Edits to a minibinder against an HxlR-type helix-turn-helix protein

The target is a bacterial HTH hxlR-type domain-containing protein. Its site is a mostly helical surface of nonpolar side chains interspersed with polar ones.

Target sequence: MLDLIGGKWAILILCCLQQGPVRTGSLMRQIGGISQKMLTQTLRDLEQNGFVERISYPEVPPRVEYRLTELGQSLSALARTLEQWVVAHYETILAHRDQRQDEARIALSQ

Starting binder, a 72-residue helical design: SLEELLKKIDEMQKSKNIDKDEFRKFVKEVGKEIDPELAKAFEEEAKKLNDGMPFAYQILLELIKRAIKALQ

Structure prediction before any mutation:
Amino acid sequence: MLDLIGGKWAILILCCLQQGPVRTGSLMRQIGGISQKMLTQTLRDLEQNGFVERISYPEVPPRVEYRLTELGQSLSALARTLEQWVVAHYETILAHRDQRQDEARIALSQ
Amino acid sequence: SLEELLKKIDEMQKSKNIDKDEFRKFVKEVGKEIDPELAKAFEEEAKKLNDGMPFAYQILLELIKRAIKALQ
Repeated sequence: MLDLIGGKWAILILCCLQQGPVRTGSLMRQIGGISQKMLTQTLRDLEQNGFVERISYPEVPPRVEYRLTELGQSLSALARTLEQWVVAHYETILAHRDQRQDEARIALSQ
Repeated sequence: SLEELLKKIDEMQKSKNIDKDEFRKFVKEVGKEIDPELAKAFEEEAKKLNDGMPFAYQILLELIKRAIKALQ
């Protein structure tokens, strides 16, 4: 049941896949704290919703990689845009607080 | 208020089928209270989704939730 808790893991997986296909084991290492069960379930849900593609190479043992679909790339880009927006917003808040503190200090010294 | 937006997100995330029209209505409210350009980005992404993608809406709501929590 991924729709209750899988959203944050899905975001991390999408970010990991931005640079190209990644093996399942590499995803697990890159996303510290995710269990193999949660990773497998989240990848399945992402695949069923059309965000990732599973690529199976006929090797012994079989090698499996995941890559973003076109839709997955769009969603990953939105996640990156949001991260940049959050950072810019924090910087704006901190700058505003510093200005108000400076103005208050000047008023008190007069 | 931001608390009301978080409450609405929690309610929608508990639903098994997030209504496409309900999501669009919520995103417009986010634009009014937070940032209209952010709301445009979510609306454009939502247009690419269909009714059979409930996990997609869960991801979008989680992203909005992260933005709201950063403002608090």

Nothing here is measured in a lab: structures and outcomes alike are computed. Each mutant is built on the running best and compared with it.

We begin with p.Leu60Ile, on binder helix 4, where the leucine grazes target Leu75 and Leu78. The substitution reduces predicted affinity. Isoleucine settles against Leu75, but binder Phe55 loses target Gly6. Branching near the backbone may disturb how this helix sits.

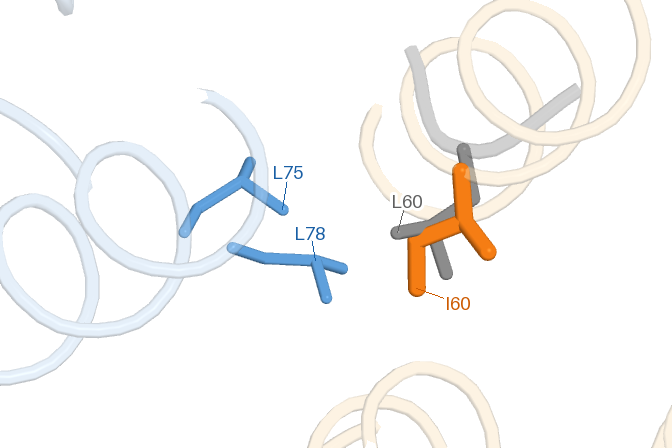
p.Leu60Ile beside target Leu75 and Leu78, with the old side chain gray, the new one orange and target residues blue. Each close-up shows one of several predicted models, with close polar atoms joined by dashes; the text counts only contacts that most of the models share.

In p.Gln13Lys+p.Leu60Ile, that edit is joined by one in helix 1, where the glutamine brushes target Leu4. The target is modelled as less well engaged than by the running best. Lys13 finds no steady partner, and binder Glu45 loses its hydrogen bond to the target Leu75 backbone. Since the isoleucine is unfavorable alone, the lysine need not be responsible.

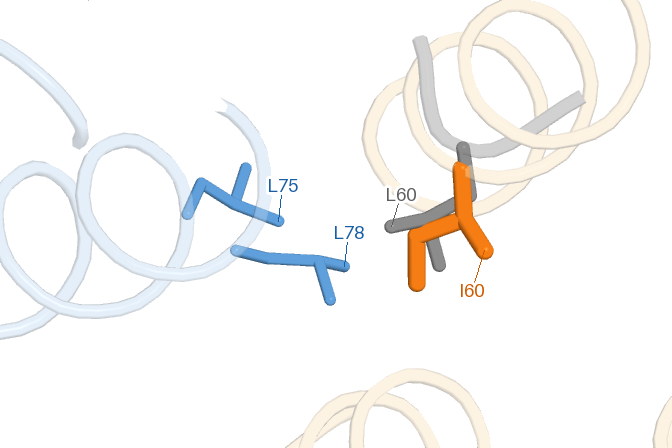
p.Leu60Ile with target Leu75 and Leu78.

The mutant p.Phe42Met+p.Ala70Val replaces a helix 3 ring lying on target Leu78 and Leu82, and a helix 4 alanine against target Val86. The binder is predicted to bind far worse. No reliable pose emerges, so neither edit's role can be read from contacts.

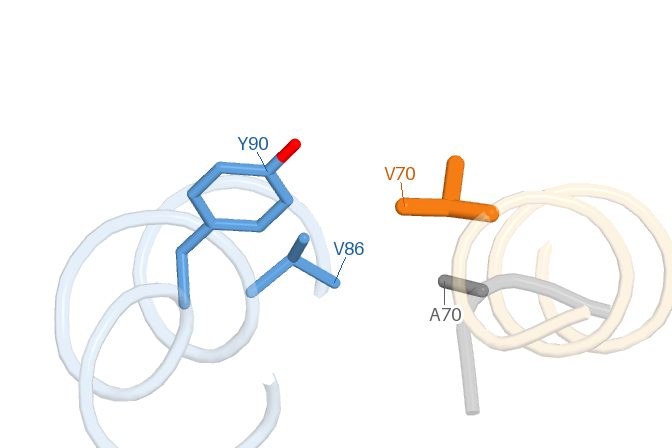
p.Ala70Val with target Val86 and Tyr90.

With p.Leu38Val, we shorten a helix 3 leucine resting on target Leu82 and Trp85. Computed binding holds about steady. Valine reaches both partners, which probably explains the tolerance, although binder Leu63 slips off Leu82.

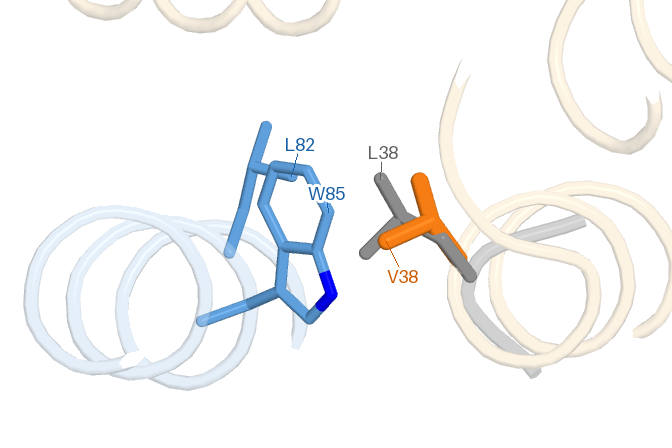
p.Leu38Val with target Leu82 and Trp85.

The edit p.Leu38Met gives that same leucine's place, against target Leu82 and Trp85, to a longer chain. It is expected to weaken the complex. Methionine keeps both partners, so the contacts leave the loss unexplained.

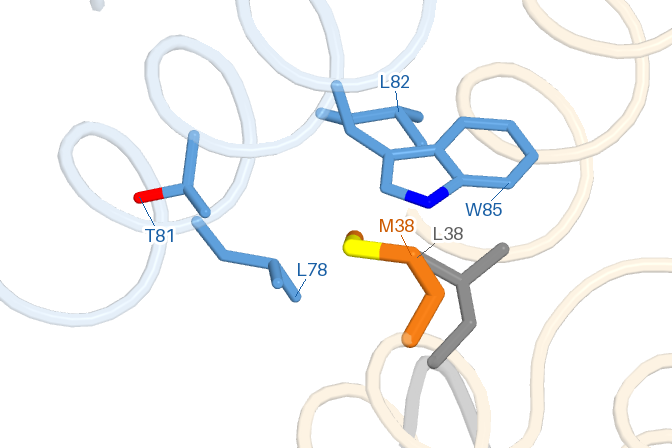
p.Leu38Met with target Leu78, Thr81, Leu82 and Trp85.

In helix 4, p.Arg66Met replaces an arginine lying against target Ile11. The substitution enhances predicted affinity and is carried forward. Methionine only skims Ile11, while binder Leu63 picks up target Leu78. The benefit may come from removing a charge beside a nonpolar patch and letting neighbors settle.

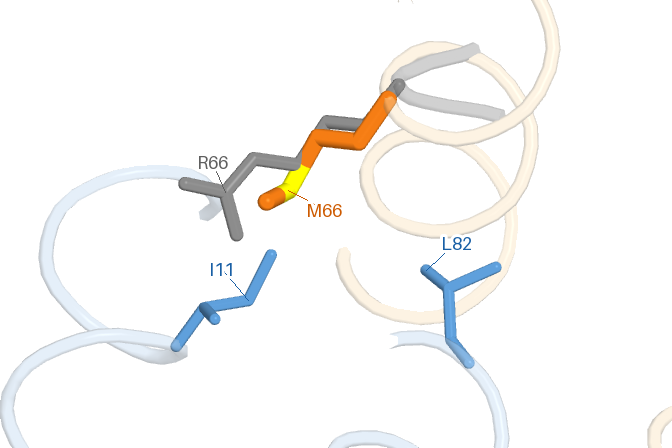
p.Arg66Met with target Ile11 and Leu82.

The edit p.Ile34Val trims a helix 2 residue that leans on target Trp85. In the model, the target is engaged about as well as by the running best, which is retained. Valine still meets the tryptophan, so the extra carbon seems dispensable.

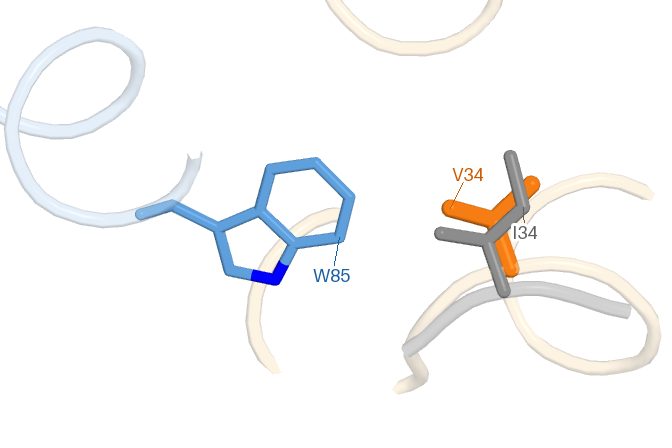
p.Ile34Val with target Trp85.

The mutant p.Ile34Lys+p.Asp35Ala changes that isoleucine and the adjacent loop aspartate, which both touches target Trp85 and hydrogen-bonds to it. The pair makes the binder bind far worse, by prediction. Lysine scarcely reaches the ring, and alanine keeps contact but cannot make the side-chain hydrogen bond. Either loss could matter.

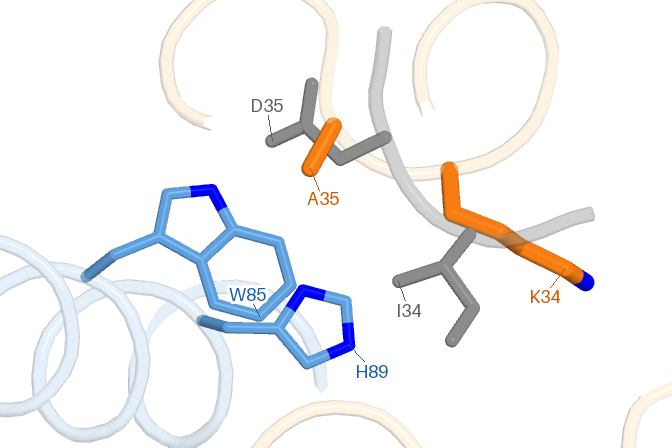
p.Ile34Lys+p.Asp35Ala with target Trp85 and His89.

In p.Met53Glu+p.Leu71Gln, the binder gives up a loop methionine touching target Asn49 and a helix 4 leucine on target Trp85. Modelled binding drops. Glu53 has no stable contact, and although Gln71 stays on the tryptophan, binder Ile34 comes off it. Polar groups plausibly suit these spots less well, but the two edits cannot be separated.

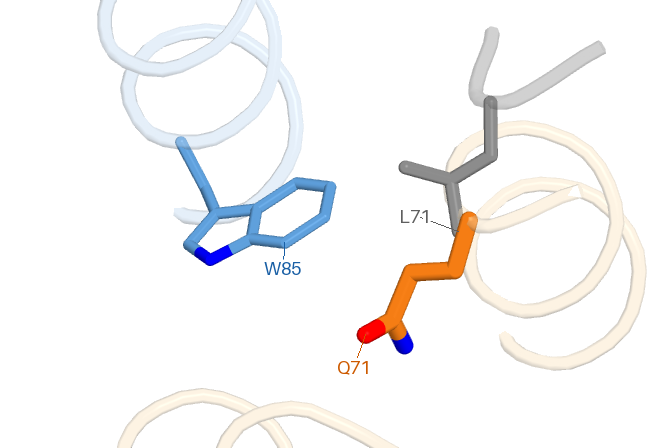
p.Leu71Gln with target Trp85.

The edit p.Glu45Asp shortens a helix 3 glutamate that lies along target Ser74, Leu75 and Leu78, hydrogen-bonding to Ser74 and the Leu75 backbone. It is expected to weaken the complex greatly. Aspartate retains only the Leu78 contact, and binder Phe55 loses target Gly6 and Ala10. The charge is unchanged, so reach is the likely problem.

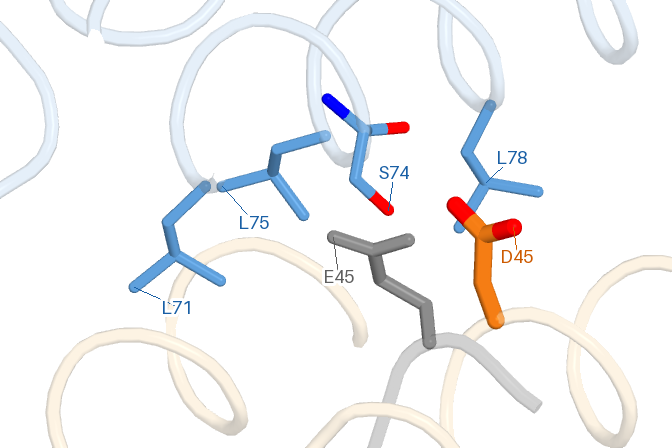
p.Glu45Asp with target Leu71, Ser74, Leu75 and Leu78.

Early in helix 4, p.Ala56Pro replaces an alanine against target Phe51. The substitution is roughly neutral for predicted affinity and is not kept. Proline holds Phe51 and adds target Asn49. A helix's first turn often accommodates proline, which may be why it costs nothing evident.

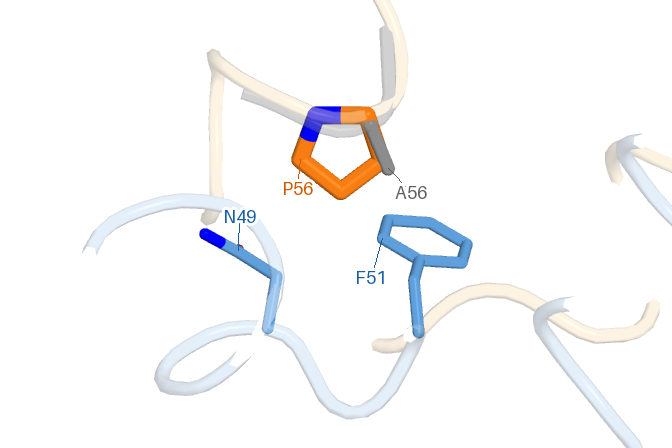
p.Ala56Pro with target Asn49 and Phe51.

The mutant p.Lys14Ile+p.Ile34Glu alters a helix 1 lysine with no lasting target contact, along with the isoleucine on target Trp85. The target is modelled as far less well engaged than by the running best. Ile14 just brushes target Leu4, Glu34 stays against Trp85, and binder Leu63 loses target Leu78. A charge at position 34 is again suspect, though it is never tested alone.

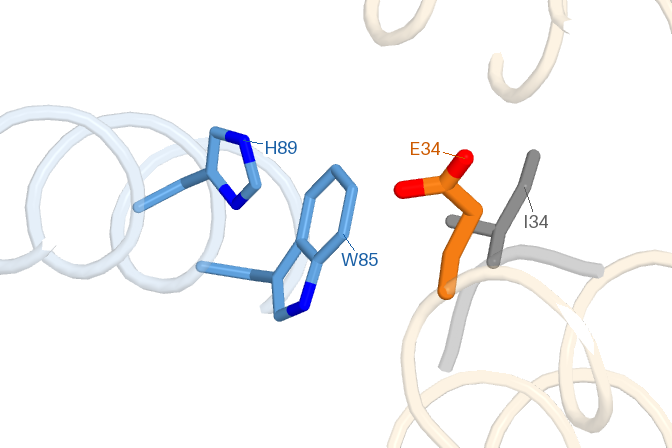
p.Ile34Glu with target Trp85 and His89.

In p.Phe42Met+p.Lys48Ala, helix 3 loses the ring on target Leu78 and a lysine that rests on target Leu71 and hydrogen-bonds to Ser74. The binder is predicted to bind far worse. The complex has no dependable pose to inspect; loosening two holds on one target helix may be too much.

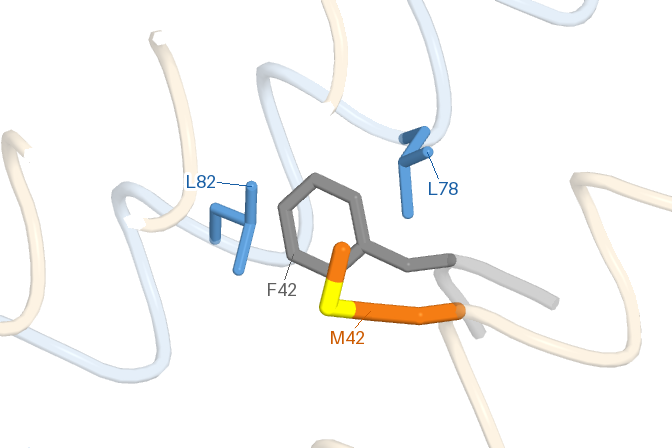
p.Phe42Met with target Leu78 and Leu82.

The mutant p.Phe55Leu+p.Leu63Ile edits helix 4 twice. The phenylalanine sits among target Gly6, Ala10, Asp45 and Leu46, and the leucine among target Ile11, Leu78, Ala79 and Leu82. Computed binding falls sharply. Ile63 keeps its partners, but Leu55 leaves Gly6 and Ala10 for target Asn49 and Phe51. Binder Asp35 and Glu45 also lose hydrogen bonds, suggesting a wider shift that either edit could cause.

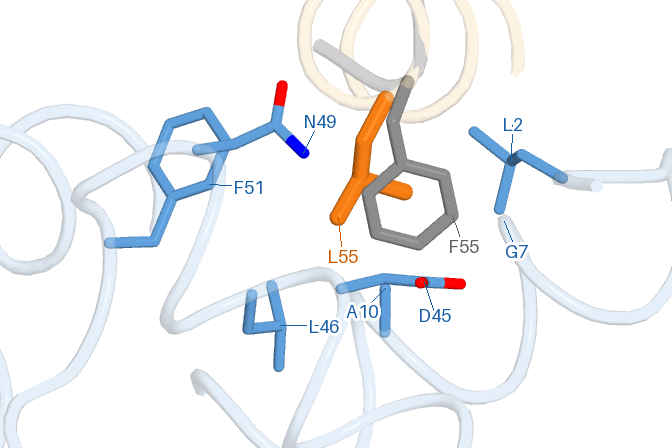
p.Phe55Leu with target Leu2, Gly7, Ala10, Asp45, Leu46, Asn49 and Phe51.

With p.Phe42Met+p.Phe55Tyr, both the ring on target Leu78 and the ring beside target Gly6 and Ala10 change. This is expected to weaken the complex. Met42 still touches Leu78, while Tyr55 trades Gly6 and Ala10 for target Leu2, Asn49 and Phe51. The hydroxyl may not fit the original niche, but Met42, unfavorable in its other pairings too, could equally be responsible.

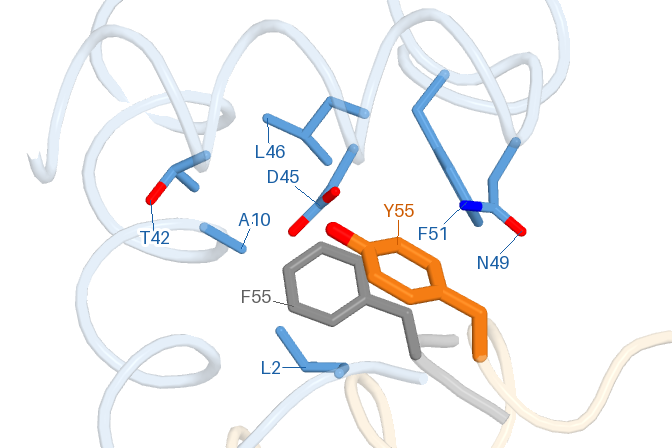
p.Phe55Tyr with target Leu2, Ala10, Thr42, Asp45, Leu46, Asn49 and Phe51.

The edit p.Glu45Lys reverses the charge of the glutamate bonded to target Ser74 and the Leu75 backbone. The substitution greatly reduces predicted affinity. Lysine touches only target Leu78, and binder Lys48 loses its own bond to Ser74. Taken with the aspartate result, this suggests the position needs both length and a hydrogen-bond acceptor.

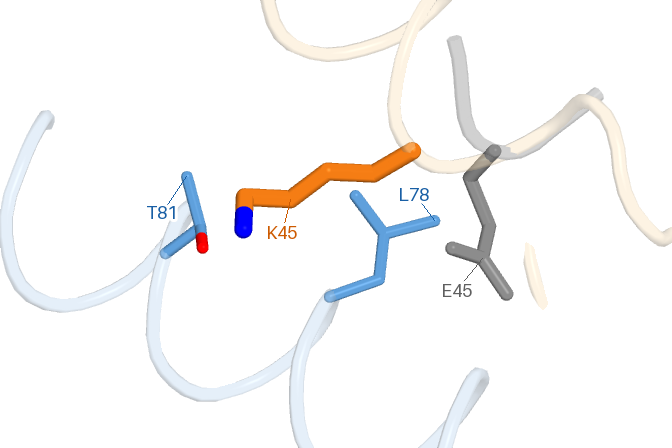
p.Glu45Lys with target Leu78 and Thr81, the old binder overlaid on the new pose.

The mutant p.Leu49Tyr+p.Leu63Met changes a loop leucine that grazes target Phe51 and the helix 4 leucine among target Ile11, Leu78, Ala79 and Leu82. The target is modelled as better engaged than by the running best, and both edits are kept. Tyr49 lies against target Phe51 and Leu71, Met63 adds target Leu75, and the binder Ala56 backbone gains a hydrogen bond to target Asn49. A broad ring and a flexible chain probably fill the nonpolar surface more fully, though neither can be credited alone.

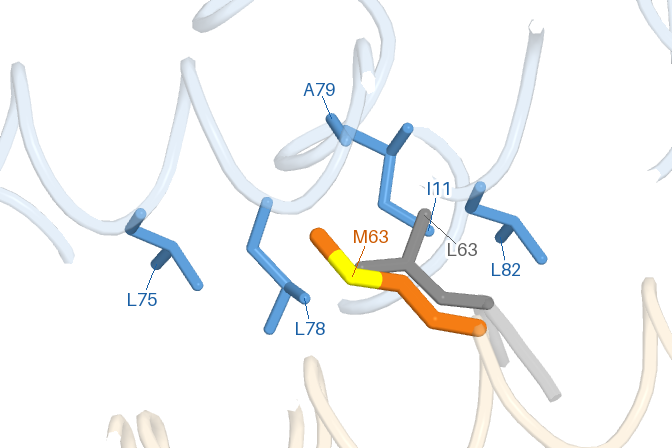
p.Leu63Met with target Ile11, Leu75, Leu78, Ala79 and Leu82.

The best design overall is therefore p.Leu49Tyr+p.Leu63Met+p.Arg66Met, predicted with a confident interface to bind far better than the start.

Final sequence: SLEELLKKIDEMQKSKNIDKDEFRKFVKEVGKEIDPELAKAFEEEAKKYNDGMPFAYQILLEMIKMAIKALQ

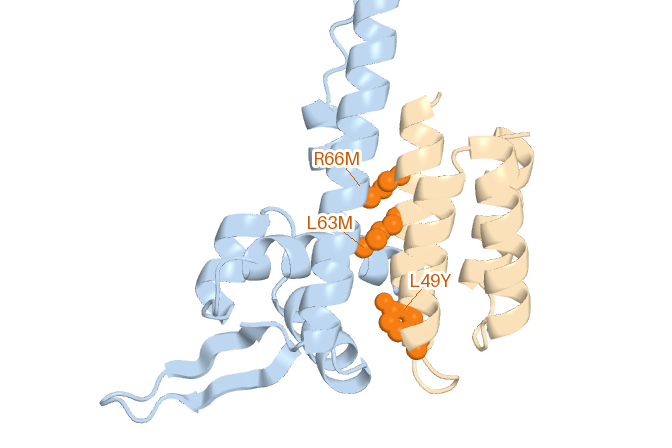
The final complex, with the target pale blue, the binder pale orange and side chains differing from the start as orange spheres.

For this target, the predictions favor a largely nonpolar face held by a few precisely placed hydrogen bonds. Binder Glu45 is the clearest requirement, reaching target Ser74 and the Leu75 backbone, with Lys48 alongside. Around target Trp85, they favor the hydrogen-bonding Asp35 and aliphatic side chains: isoleucine or valine at binder position 34, leucine or valine at 38, and leucine at 71. Binder Phe42 on target Leu78 and Phe55 near target Gly6 and Ala10 are best left alone, although that evidence comes from paired edits. The predictions also favor methionine over arginine at binder position 66, and Tyr49 together with Met63 to cover the surface around target Phe51, Leu71 and Leu75. They argue against shortening binder Glu45 or reversing its charge, against isoleucine at 60 and methionine at 38, and, more tentatively, against a charge at 34.